Researcher: The target is a Helicobacter acetyltransferase: YKCASYISSKAFVWRNVKIGENCFILEDNTLQPFVEIGNNVTLWSGNHLGHRSIVRDNCFITSHCVISGFCEIGENTFIGVNSCVADNVKIARDNFIALGSVINKNTQENTIYRGNPAEAAKISAKKFCKVGG

The starting antibody Fv, numbered sequentially along each chain, is: VH: EVQLQESGPSLVKPSQTLSLTCSVTGDVELVPIWSWIRKFPGNKLEYMGYIFVDGGTAYHPSLKSRISITRDTSKNQYYLQLNSVTTEDTATYYCASYMQGVWGAGTTVTVSS VL: DIVLTQSPATLSVTPGDSVSLSCRASQSISNALHWYQQKSHESPRLLIKYASTRMSGIPSRFSGSGSGTDFTLSINSVETEDFGMYFCQQSAGLLPTFGGGTKLEIK

Predicted structure:
Amino acid sequence: YKCASYISSKAFVWRNVKIGENCFILEDNTLQPFVEIGNNVTLWSGNHLGHRSIVRDNCFITSHCVISGFCEIGENTFIGVNSCVADNVKIARDNFIALGSVINKNTQENTIYRGNPAEAAKISAKKFCKVGG
Amino acid sequence: EVQLQESGPSLVKPSQTLSLTCSVTGDVELVPIWSWIRKFPGNKLEYMGYIFVDGGTAYHPSLKSRISITRDTSKNQYYLQLNSVTTEDTATYYCASYMQGVWGAGTTVTVSS
Amino acid sequence: DIVLTQSPATLSVTPGDSVSLSCRASQSISNALHWYQQKSHESPRLLIKYASTRMSGIPSRFSGSGSGTDFTLSINSVETEDFGMYFCQQSAGLLPTFGGGTKLEIK
């Protein structure tokens, strides 16, 4: 009961990479040597998966995420746009990683991780950078 | 906590464009992928498509020629546009979070002359 | 296109009965199959993710099983609040699809 995975011709996948069934790996993904991808994994555009990292079943990794080397991404985990995961970090199962997160420590399962949304500063960009005034 | 609410016309004439808005309130960071789903008379569900925060979309193949899902992140609003509607587009339209179990209450749209 | 076929279309039961609802996929989807309940005048409610993982707040009488192409939602000892529509949904394709639904109704 195997189903083929889709791998974009514009993705770079090392020959030593293992990919399970029902995966969607879109353009501009880089999968470094010895990366392992489980079943039902979606990698949207432009991610980097560092060497020897493992993405478990049913993960959805959006765009422009960087997973450093020797990481594990636990099953059923969502990783939001432009997030990054430090070297040797284990992301536990059932995590929701909000966009733009920096994960530098192992996570707990079934947990939401997020940073603060950007907020306007009181000083203007022109005043801070001494432009025109 | 996140709440979703659909708004838009309840009646649209054939050949016109159906336009619906989904507004999110509460912790909007928890809804990164935005879906439109409809329920036809006779209790059939159709997953129309989704959009996520960077603008990537996926659409139902039968709708690709007439559907557009867009967003305005400054207003926390997501939009469905369905062109050239027919009476077969009469349905209850839902916005929902992708695989997170959060749904709006739905809005019923009738397409008739 | 991944087509999901639900059977039976209608299931008439007495409260207290145990029932099984079937969903069959047109191709293998591993465990990427989810179950929804929809009662009259309500939005769909996610019951089971990934074939067998019950969502928080869902009573233990609901359980899911299956892998590949054949999936089952089981309800042990149906309660009156359980009557309504049940849909399966797949997430193996880039776009999810729903099955045609099973109506669970009182006999």

What does the site look like?

Modeller: Every structure and binding effect here is computed, not measured. The heavy chain covers the target's hydrophobic Trp44, Phe60, Phe78 and Phe96, while the light chain meets Phe24 and several asparagines. I label antibody residues heavy or light; all others are the target's.

Researcher: One mutant changes heavy proline 32 to asparagine, heavy phenylalanine 52 to alanine and light serine 30 to asparagine. The proline rests on Phe78 and Phe96, the phenylalanine on Trp44, and the serine grazes Asn39 and Asn40. Weaker or stronger than the start?

Modeller: Much weaker, the prediction says. No reliable pose emerges, though alanine plausibly leaves Trp44 poorly covered. The start remains the running best.

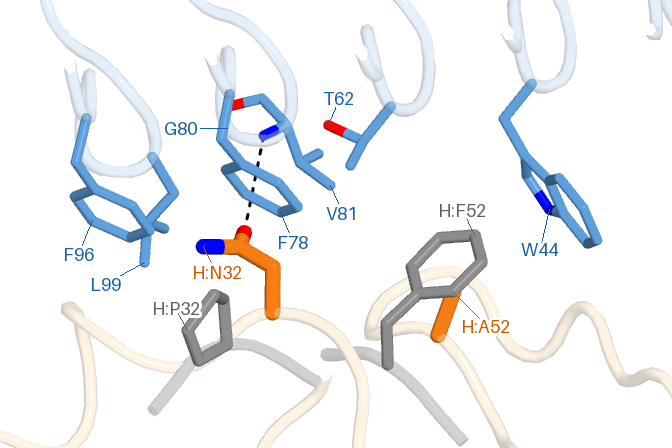
Heavy proline 32 to asparagine and phenylalanine 52 to alanine near Trp44, Phe78 and Phe96, with old side chains gray, new ones orange and the target blue. Throughout, dashed lines are the polar contacts of just the one model drawn; the text goes by what most predictions agree on, which may be fewer bonds.

Researcher: Do heavy valine 31 to isoleucine and light leucine 94 to valine enhance binding? The valine has no lasting contact; the leucine touches Phe24 and Trp44.

Modeller: No, they reduce predicted binding. The pose is too uncertain to explain why.

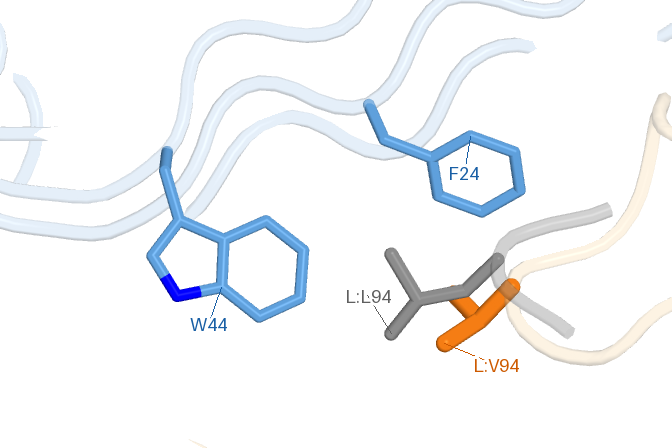
Light leucine 94 to valine beside Phe24 and Trp44.

Researcher: Where does a mutant with heavy isoleucine 33 to threonine and heavy tyrosine 98 to glycine land? Both original residues touch Phe60, and the isoleucine also meets Phe78.

Modeller: Far below the running best in the predictions, with no dependable pose. Both changes remove hydrophobic surface, probably stripping cover from those rings.

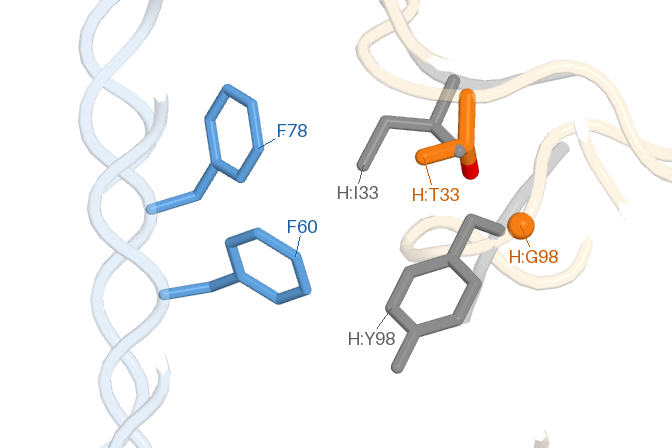
Heavy isoleucine 33 to threonine and tyrosine 98 to glycine by Phe60 and Phe78.

Researcher: What follows from heavy phenylalanine 52 to leucine with light isoleucine 29 to asparagine? The phenylalanine lies against Trp44; the isoleucine brushes Asn22 and Asn40.

Modeller: Predicted binding becomes stronger, making this the running best. Heavy Leu52 keeps Trp44 and adds Thr62, while light Asn29 makes a backbone hydrogen bond with Asn40. A closer fit, the new bond or both could be responsible.

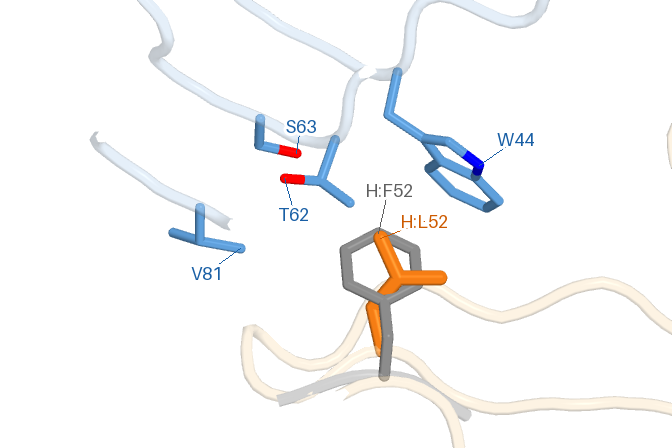
Heavy phenylalanine 52 to leucine near Trp44 and Thr62.

Researcher: Would heavy isoleucine 33 to phenylalanine with light tyrosine 50 to threonine be a gain or a loss? The isoleucine contacts Phe60 and Phe78, the tyrosine Asn58 and Asn76.

Modeller: A predicted loss. Heavy Phe33 touches the same rings, but light Thr50 reaches only Asn76 and heavy Leu52 loses Thr62. These losses may outweigh new contacts from heavy Met99 and light Ala92.

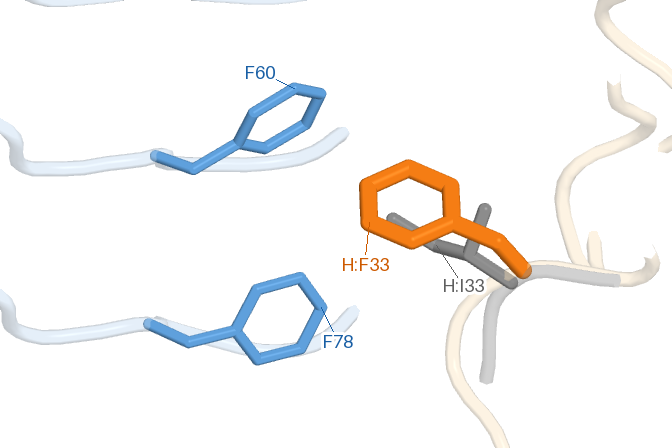
Heavy isoleucine 33 to phenylalanine against Phe60 and Phe78.

Researcher: Take light alanine 32 to glutamine and light tyrosine 50 to leucine. The alanine skims Asn40 and Asn58; the tyrosine spans Asn58 and Asn76. Weaker or stronger?

Modeller: Far weaker, most likely, and the model finds no convincing pose. Glutamine may crowd the interface, or leucine may poorly replace a flat ring against the asparagine amides.

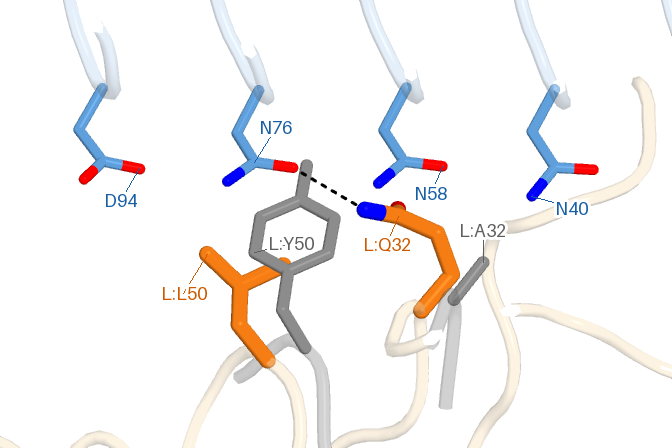
Light alanine 32 to glutamine and tyrosine 50 to leucine near Asn40, Asn58 and Asn76.

Researcher: Does heavy leucine 30 to lysine with light asparagine 29 to histidine enhance binding? The leucine sits on Phe96 and Ile112, and the asparagine has that bond to Asn40.

Modeller: No, predicted binding falls sharply. The pose is uncertain, but lysine would bring positive charge to a greasy patch near Arg114, a likely penalty.

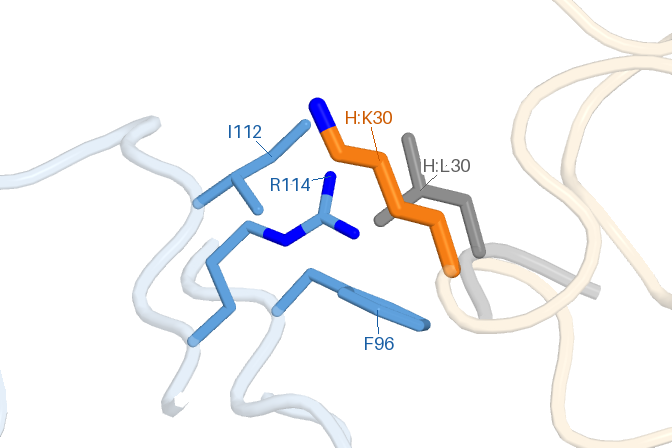
Heavy leucine 30 to lysine, overlaid on the earlier pose, near Phe96, Ile112 and Arg114.

Researcher: Where do heavy isoleucine 33 to leucine, light serine 30 to aspartate and light glycine 93 to leucine land together? The isoleucine meets Phe60 and Phe78, the serine grazes Asn40 and Asp57, and the glycine grazes Asn22 and Phe24.

Modeller: Far below the running best, as modelled, without a trustworthy pose. Repulsion between light Asp30 and Asp57 is one possibility.

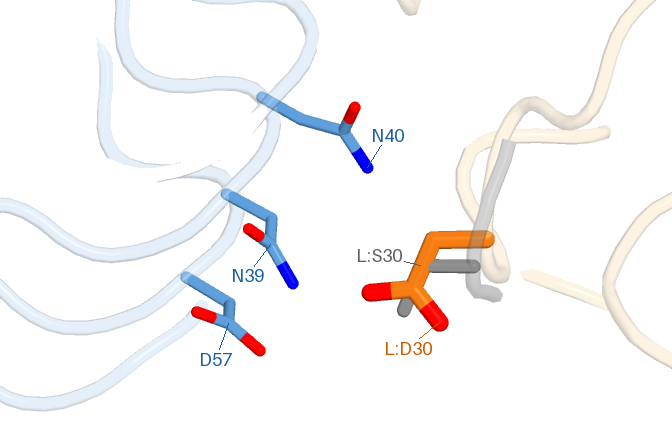
Light serine 30 to aspartate near Asn39, Asn40 and Asp57.

Researcher: What is the consequence of heavy leucine 30 to arginine, heavy tyrosine 50 to arginine and light serine 30 to glycine? The leucine covers Phe96 and Ile112, the tyrosine touches Trp44, and the serine brushes Asn40 and Asp57.

Modeller: Predicted binding becomes much weaker, and no pose is credible. As with lysine, positive charge at heavy 30 may suit that patch badly, though neither is tried alone.

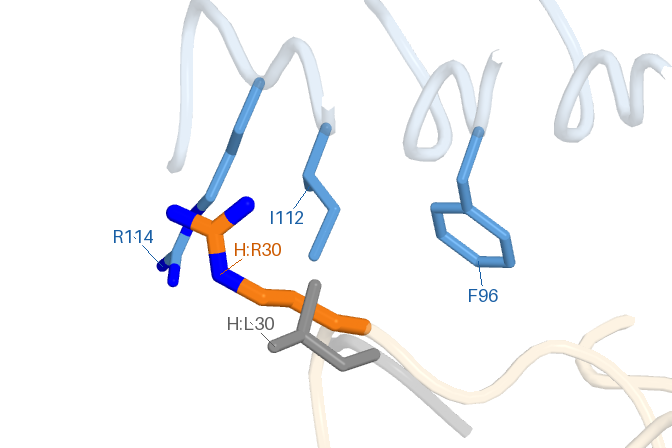
Heavy leucine 30 to arginine by Phe96, Ile112 and Arg114.

Researcher: Consider heavy methionine 99 to phenylalanine, light glycine 93 to tryptophan and light leucine 94 to valine. The methionine has no stable contact, the glycine skims Asn22 and Phe24, and the leucine touches Phe24 and Trp44. Gain or loss?

Modeller: A predicted gain, and the new running best. Heavy Phe99 meets Phe60 and Phe78, light Trp93 lies on Asn22 and Phe24, and light Val94 keeps only Phe24. The added rings probably bury surface that was poorly covered. Light Val94 also appeared in a losing mutant, so it may just be tolerated.

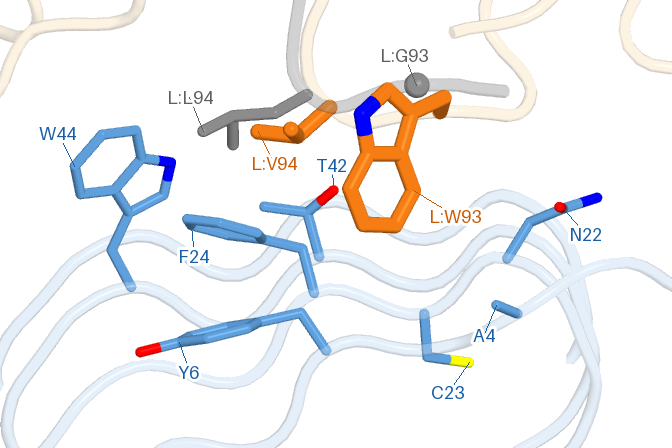
Light glycine 93 to tryptophan and leucine 94 to valine near Asn22, Phe24 and Trp44.

Researcher: Now take heavy valine 31 to isoleucine, heavy proline 32 to aspartate and heavy tyrosine 50 to phenylalanine. The valine has no steady partner, the proline contacts Phe78 and Phe96, and the tyrosine now only grazes Trp44 and Phe60. Weaker or stronger?

Modeller: Stronger, most likely, so this becomes the running best. Heavy Ile31 reaches Leu99, heavy Asp32 keeps Phe96, and heavy Phe50 settles against Trp44 and Phe60. Heavy Phe99 adds Phe96, while heavy Tyr98 leaves Phe60. Shedding the hydroxyl may let the heavy 50 ring sit closer, but the credit cannot be divided.

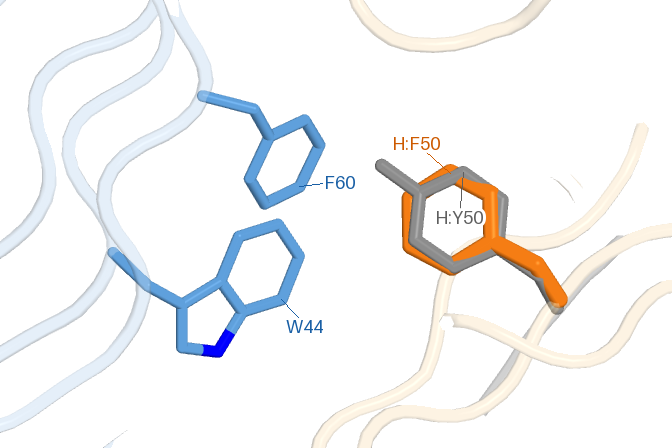
Heavy tyrosine 50 to phenylalanine against Trp44 and Phe60.

Researcher: Do heavy isoleucine 31 to valine, heavy phenylalanine 50 to tyrosine and light tryptophan 93 to glycine enhance binding? They currently touch Leu99, Trp44 with Phe60, and Asn22 with Phe24, respectively.

Modeller: No, they greatly reduce predicted binding. Heavy Val31 still reaches Leu99, but heavy Tyr50 loses Phe60 and light Gly93 holds nothing steadily. The lost ring contacts are the likeliest cause.

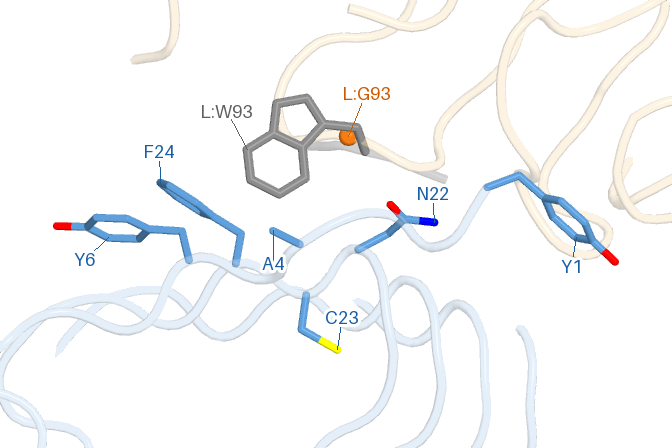
Light tryptophan 93 to glycine near Asn22 and Phe24.

Researcher: Where does heavy aspartate 32 to valine with heavy alanine 58 to serine land? The aspartate rests on Phe96; the alanine hardly reaches Trp44.

Modeller: Far below the running best, by prediction. Heavy Ser58 stays marginal, and heavy Val32 trades Phe96 for Phe78. Heavy Ile31, Phe50 and Phe99 lose Leu99, Phe60 and Phe96, respectively. Branched valine may reshape the loop, so greasier is not automatically better.

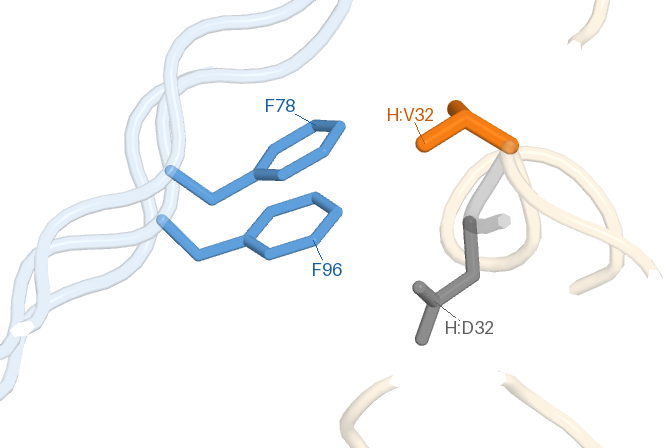
Heavy aspartate 32 to valine beside Phe78 and Phe96.

Researcher: What follows from heavy phenylalanine 99 to leucine and light asparagine 29 to aspartate? The phenylalanine touches Phe60, Phe78 and Phe96; the asparagine bonds with Asn40.

Modeller: Predicted binding becomes much weaker. Heavy Leu99 makes no lasting contact, and light Asp29 loses the bond, merely brushing Asn22. Like methionine, leucine seems unable to replace the ring at heavy 99, though either change could contribute.

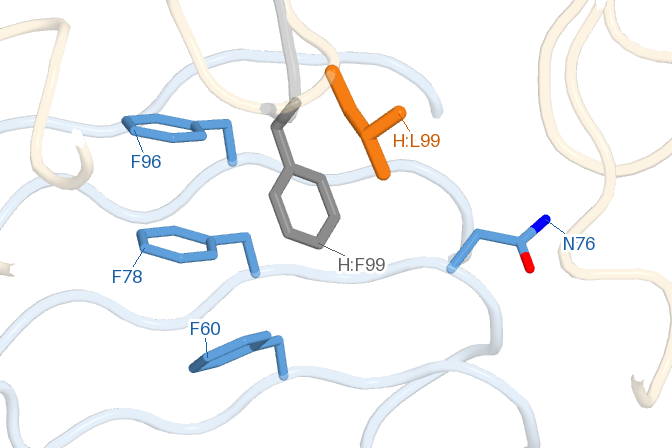
Heavy phenylalanine 99 to leucine near Phe60, Phe78 and Phe96.

Researcher: Which design is best overall?

Modeller: The one with heavy Ile31, Asp32, Phe50, Leu52 and Phe99, plus light Asn29, Trp93 and Val94. It is predicted to bind far better than the start, with a confidently modelled interface: VH: EVQLQESGPSLVKPSQTLSLTCSVTGDVELIDIWSWIRKFPGNKLEYMGFILVDGGTAYHPSLKSRISITRDTSKNQYYLQLNSVTTEDTATYYCASYFQGVWGAGTTVTVSS VL: DIVLTQSPATLSVTPGDSVSLSCRASQSNSNALHWYQQKSHESPRLLIKYASTRMSGIPSRFSGSGSGTDFTLSINSVETEDFGMYFCQQSAWVLPTFGGGTKLEIK

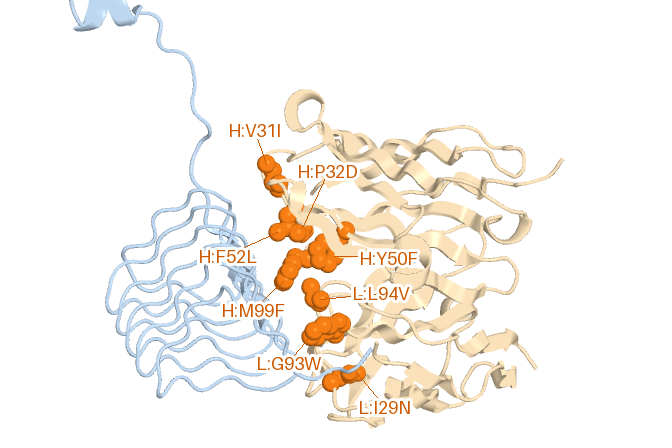
The final complex, with the target pale blue, the antibody pale orange and changed side chains as orange spheres.

Researcher: What does this target want from a binder?

Modeller: The predictions favor rings against its aromatic surface: phenylalanine at heavy 50 and 99 across Trp44, Phe60, Phe78 and Phe96, and tryptophan at light 93 on Phe24. Around them they favor aliphatic heavy Leu30, Ile33 and Leu52, and aspartate over valine at heavy 32. At the polar edge, they favor light Asn29 by Asn40 and light Tyr50 over Asn58 and Asn76. Heavy Asp27's salt bridge to Arg114 and the hydrogen bonds from heavy Asp54 to Ser63 and light Asn31 to Asn58 appear in both start and final designs, though untested.

They disfavor positive charge at heavy 30 or 50, aspartate at light 29 or 30, and shrinking those key rings. Every mutant combines changes, so these single-position preferences remain inferences.